Client: The target is an ArsR/SmtB family transcription factor from Actinomycetaceae: MTSPDVHREVAEFFKALGNESRLRLVQALIDSDRTVSELVEITGMSQPLVSQHLKVLRQIHLIASTRTGQTVTYSLDDHHVAHVVGDAFTHITDALADPRHSHDTQETS

The starting design is an 88-residue minibinder: SSEEEELAYQYAQLFKNPDDVVEYIEVVLAQKNPDKKLVKAAVEGATEEQLRAGIKRFKERRGKNPDISEEGSEKIYQKLLARLKELQ

The predicted pose of the binder on its target:
């Protein structure tokens, strides 16, 4: 009966990613660790909103934080998270470029 | 207290987009252990512009917020309306 806890936790993991604002934050972390101020600048969201989304992402282990002096820097939690999120963005980008999903079909593909 | 009033004022100044206030409240309330002091501060510190933007967002996105139930969304909406009445 150990499977229900893992499935529930994985479901919560994907539920956290099912928010457009949180996806913008995670996307910004794929290539670089960032502070809250950098994330505010990149995403255009207000700082209190960014901070609360980051708290949600930390609680489900999508991101980690590291304190150096007065600065807190955020990163994706590990390479597994980076691959899952990166693959999702790549998949959707490819799907949107697929001529079968567009009314303007290209003859060269 | 005067500390709570100052926090509410600071919250209003930190929200660059008026409808971020409602999304903030939604995210806070969706957490497993919601910090309702943050919700109170956000509602009390919200400007009329922020309250009106939040009410508009609620009407446009009714039933489309994955973070919070319809019941939770309705409660947020009523808090925004009540606060807007207090300012008028």
């Amino acid at each position: 009966m150990t499977s229900p806890d893992v499935h529930r936790e994985v479901a919560e993991f994907f539920k956290a990613l099912g928010n457009e604002s949180r996806l913008r934050l995670v996307q910004a972390l794929i290539d670089s660790d960032r502070t809250v101020s950098e994330l505010v600048e990149i995403t255009g969201m207000s700082q209190p909103l960014v901070s609360q989304h980051l708290k949600v992402l930390r609680q489900i282990h999508l991101i980690a934080s590291t304190r150096t002096g007065q600065t807190v820097t955020y990163s994706l939690d590990d390479h597994h998270v980076a691959h899952v999120v990166g693959d999702a963005f790549t998949h959707i980008t490819d799907a949107l470029a697929d001529p079968r999903h567009s009314h303007d079909t290209q003859e060269t593909s | 207290s005067s500390e709570e009033e100052e926090l509410a004022y600071q919250y209003a100044q930190l929200f660059k987009n008026p409808d971020d206030v409602v999304e903030y409240i939604e995210v806070v309330l969706a957490q497993k252990n919601p910090d309702k002091k943050l919700v109170k501060a956000a509602v009390e510190g919200a400007t009329e512009e922020q309250l009106r933007a939040g009410i508009k967002r609620f009407k446009e996105r009714r039933g489309k917020n994955p973070d919070i139930s319809e019941e939770g969304s309705e409660k947020i909406y009523q808090k925004l309306l009540a606060r807007l009445k207090e300012l008028q």

How does it sit?

Consultant: The binder's second helix, from D20 to V28, lies along target S46, P48, L49, Q52 and H53. Binder L14 and F15 touch target P48, while loop residue D67 reaches target R22. All structures and effects on binding here are computed, not measured.

Client: What does the first round, E23D, do?

Consultant: E23D ranks lower than the start. The shorter acid keeps its hydrogen bonds to target S21 and H53, but binder D20 loses a hydrogen bond to target S46, and binder Q31 leaves target K55. Shortening it may shift the helix.

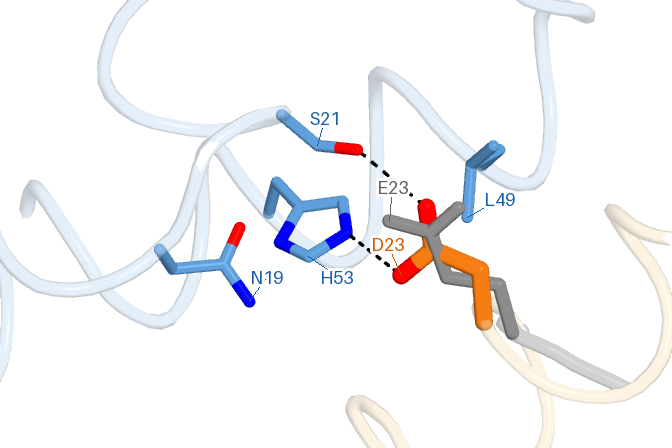
E23D beside target N19, S21, L49 and H53, with the old side chain gray, the new orange and target residues blue. Dashes in these pictures mark polar contacts in a single prediction; the text follows the consensus of the predictions, so the two can differ.

Client: And L14F+N17S?

Consultant: Predicted binding is essentially unchanged, so the start stays. Either hydrophobic side chain at binder position 14 rests on target P48, and position 17 remains peripheral.

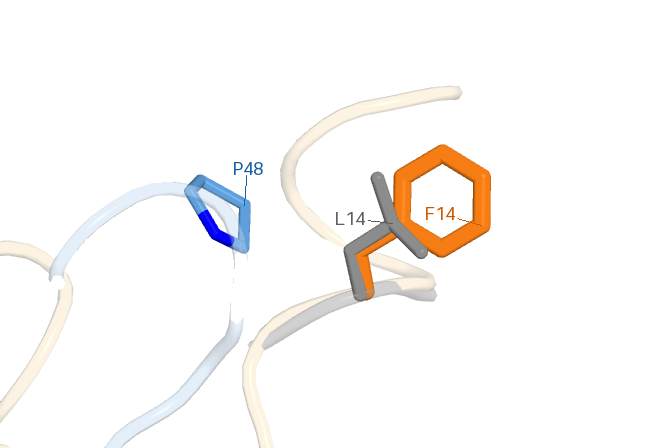
L14F beside target P48.

Client: What about G54A+D67E?

Consultant: It ranks higher and becomes the parent sequence. Binder E67 keeps the salt bridge to target R22 but drops the hydrogen bond to N19. Position 54 has no steady target contact, though alanine could stabilize its helix. Either mutation might be responsible.

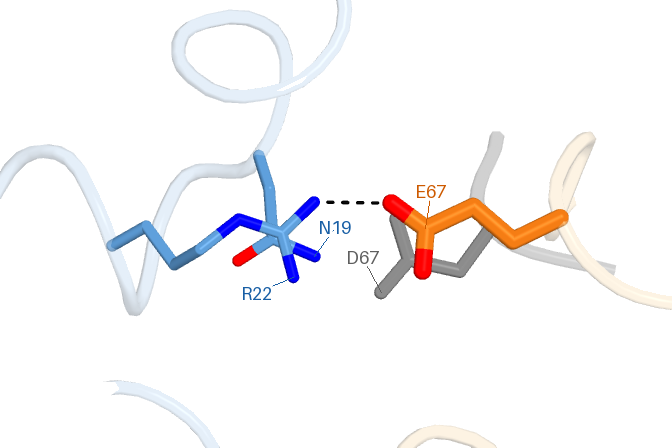
D67E beside target N19 and R22.

Client: V27A+V28A?

Consultant: That scores far below the parent sequence. Both binder valines lie against target Q52, with V27 also meeting H53. The alanines hardly reach them, suggesting that lost packing is the cost.

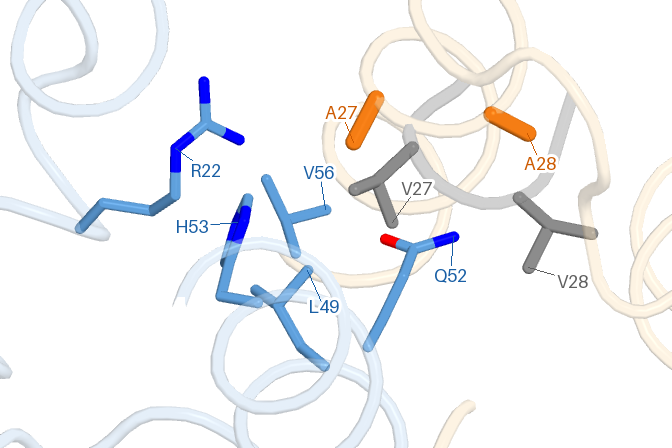
V27A+V28A beside target R22, L49, Q52, H53 and V56.

Client: How does V27H fare?

Consultant: It ranks much lower. The binder cannot be placed reliably, so its new contacts are unknown. A larger, polar ring may fit poorly where valine meets target Q52 and H53.

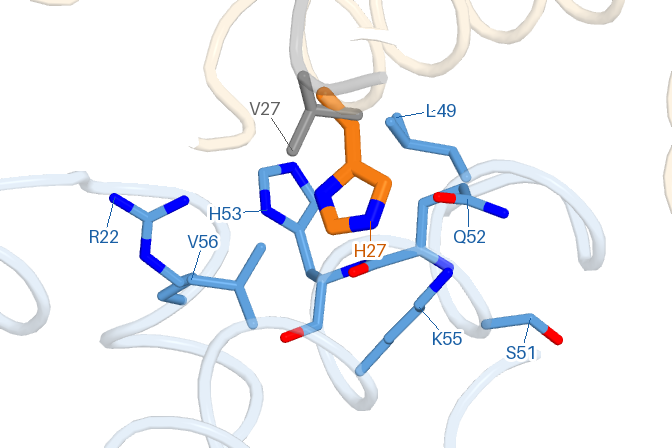
V27H laid onto the earlier pose, beside target R22, L49, Q52, H53 and V56.

Client: What happens with Y11A+E23L+Y24S+E67Q?

Consultant: Predicted binding is greatly reduced. Binder L23 cannot hydrogen-bond to target S21 and H53, and S24 trades broad aromatic packing for a hydrogen bond to target Q52. Neutral Q67 bonds to the target backbone instead of pairing with R22. Binder position 11 lacks steady contact either way. No single loss can be blamed.

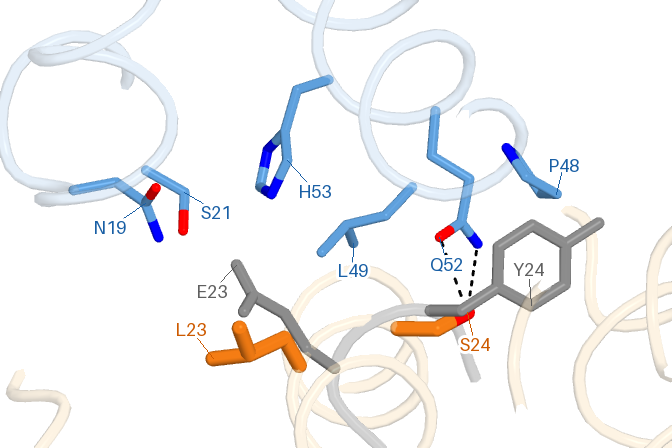
E23L+Y24S beside target N19, S21, P48, L49, Q52 and H53.

Client: And F15W?

Consultant: F15W comes out ahead in the prediction and joins the parent sequence. Phenylalanine touches target P48, whereas tryptophan makes no lasting target contact, so the contacts do not explain the gain.

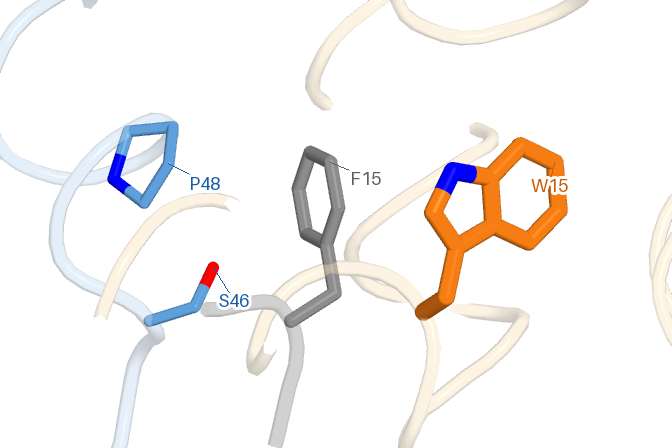
F15W beside target S46 and P48.

Client: What about V27A alone?

Consultant: It ranks far lower. Alanine still meets target Q52 but loses H53, and binder Q31 leaves target V56. In this parent sequence, valine's extra bulk seems to help seat the helix.

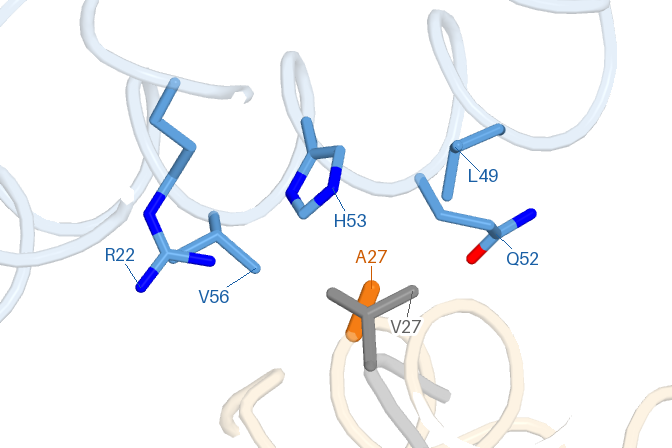
V27A beside target R22, L49, Q52, H53 and V56.

Client: L14F+D20N+V27F+Q31I?

Consultant: This round falls far behind in the prediction, with no dependable pose. Isoleucine cannot reproduce binder Q31's hydrogen bonds to target Q52 and K55, and F27 may crowd the interface, but both explanations are tentative.

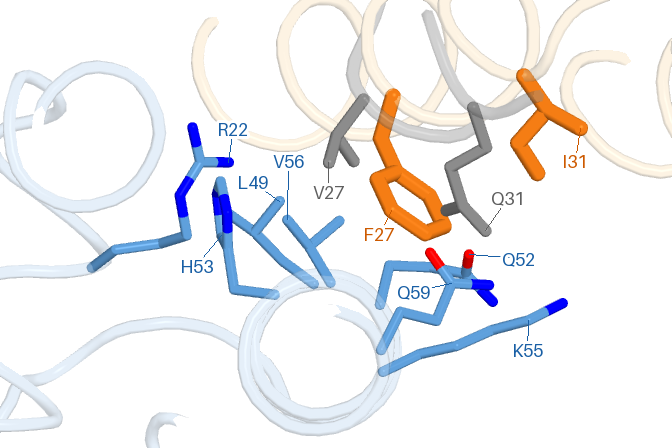
V27F+Q31I laid onto the earlier pose, beside target Q52, H53, K55, V56 and Q59.

Client: How about V27A+L38D+K59A+R83K?

Consultant: It scores above the parent sequence and replaces it. Binder L38 only grazes target Q52, but D38 hydrogen-bonds to it and forms a salt bridge with target K55. The backbone of binder A30 and K32 now bonds to target Q59, while binder D20 loses its hydrogen bonds to target S46. Binder positions 59 and 83 make no steady contact. A27 again loses target H53, so D38 plausibly compensates, although it is not isolated here.

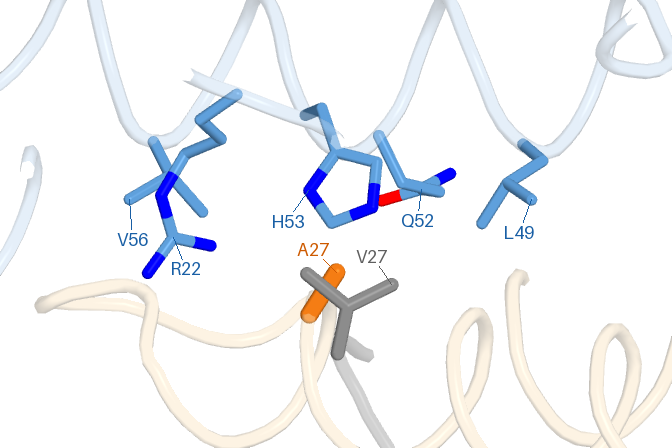
V27A beside target R22, L49, Q52, H53 and V56.

Client: What does D38W+P66W do?

Consultant: Predicted binding is sharply reduced. Binder W66 gains packing against target K15, but W38 gives up the bonds to target Q52 and K55. Bulk seems a poor substitute for matched charge, though either mutation could contribute.

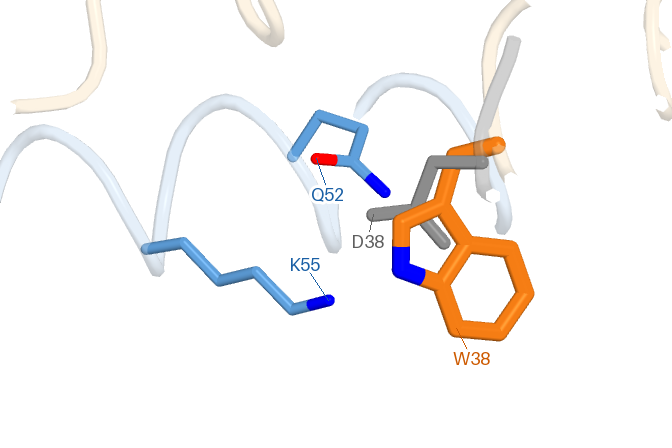
D38W beside target Q52 and K55.

Client: And Q13R+D20M+Q31R+E67H?

Consultant: It ranks much lower, and its placement is uncertain. The binder loses the acid paired with target R22 and puts a positive charge where Q31 meets target K55. Both could be unfavorable on this basic surface.

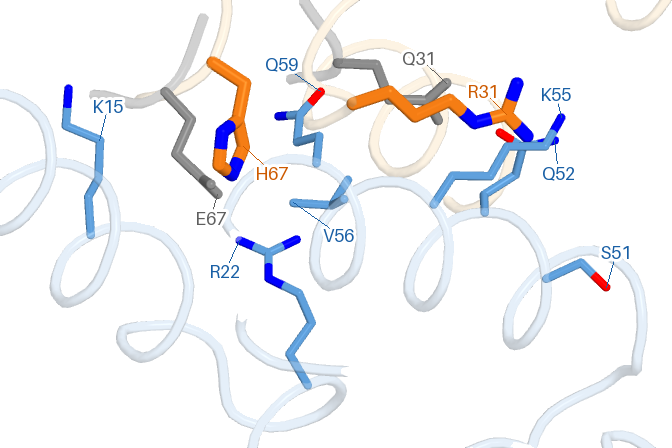
Q31R+E67H laid onto the earlier pose, beside target K15, R22, Q52, K55 and Q59.

Client: Q31F+K32W+D38V+E67M?

Consultant: This set scores far below the parent sequence. Binder F31 and M67 find new packing, and W32 keeps the backbone bond to target Q59. However, the salt bridges to target K55 and R22 disappear, along with hydrogen bonds to Q52. Hydrophobic contact apparently cannot repay those losses.

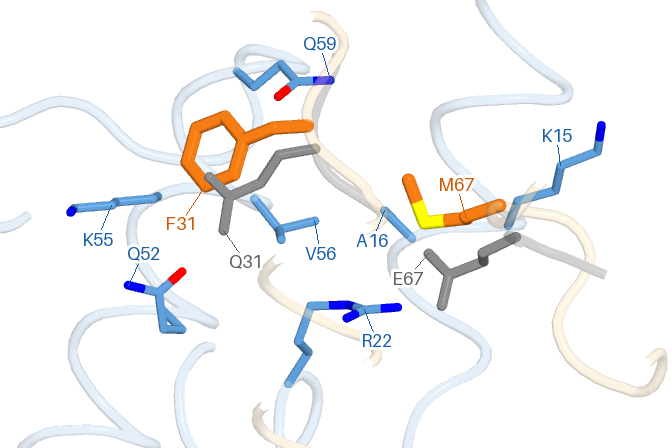
Q31F+E67M beside target K15, A16, R22, Q52, K55, V56 and Q59.

Client: What about E23Q+K32R?

Consultant: It ranks about level, so the parent sequence stays. Binder Q23 keeps its hydrogen bond to target S21 but loses H53 and L49, while binder R32 adds a salt bridge to target E9. The effects may cancel, or both may be small.

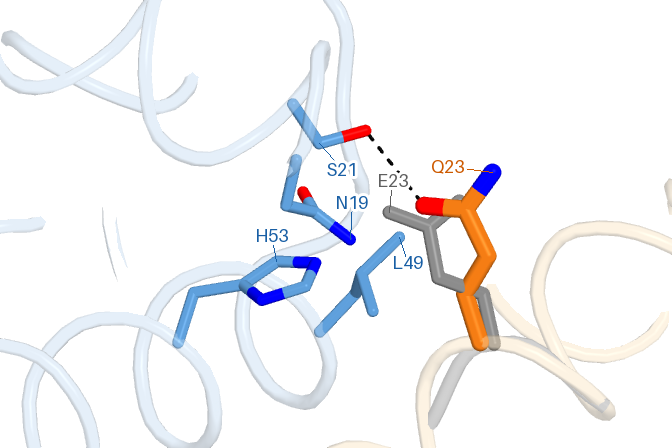
E23Q beside target N19, S21, L49 and H53.

Client: How does Q10N+D38S fare?

Consultant: It comes out far behind in the prediction. Binder N10 largely withdraws from target Q47 and P48, and S38 loses hold of target Q52 and K55. This again fits a role for the aspartate, though the shorter N10 may share the blame.

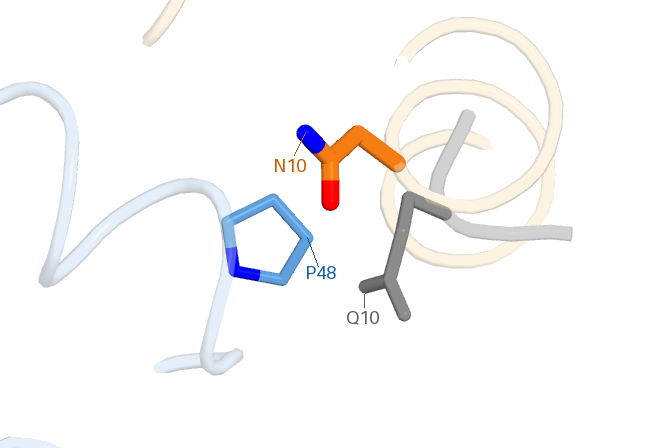
Q10N beside target P48, with the old binder laid onto the new pose.

Client: And Y11Q?

Consultant: Y11Q ranks far lower. In this parent sequence, binder Y11 rests against target P48. Glutamine loses that contact, and neighboring Q10 leaves target Q47 and P48. Aromatic rings pack well against proline, so tyrosine probably steadies this edge.

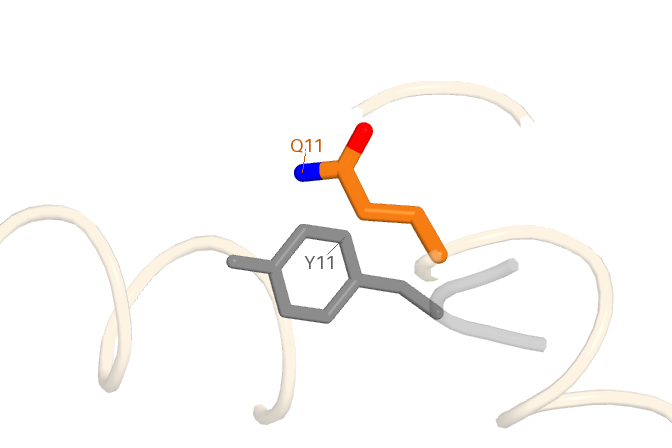
Y11Q with the old binder laid onto the new pose and no target residue near enough to draw.

Client: Which design is best overall?

Consultant: The tenth round's design, which ranks far higher than the start and carries F15W+V27A+L38D+G54A+K59A+D67E+R83K: SSEEEELAYQYAQLWKNPDDVVEYIEAVLAQKNPDKKDVKAAVEGATEEQLRAAIKRFAERRGKNPEISEEGSEKIYQKLLAKLKELQ

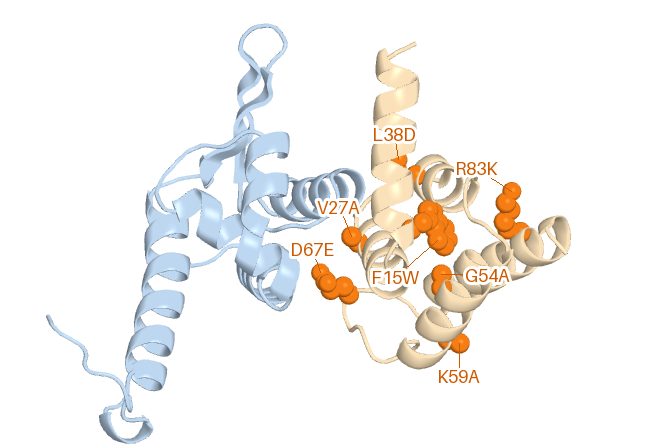
The final complex, with the target pale blue, the binder pale orange and side chains that differ from the start as orange spheres.

Client: What does this target want from a binder?

Consultant: The predictions favor acids at binder positions 38 and 67, facing target K55 and R22. They also favor hydrogen bonding from binder E23 to target S21 and H53, and from binder Q31 to target Q52, with nearby backbone meeting target Q59. Binder Q10, Y11 and Y24 pack around target P48, with the clearest evidence for the aromatic Y11. Tryptophan is favored at position 15 despite lacking steady contact.

At binder position 27, valine is preferred to alanine as a single change, and alanine comes out ahead only in the combination containing D38. The predictions disfavor large rings there, shortening E23, and combinations that trade the charged and polar contacts for hydrophobic bulk.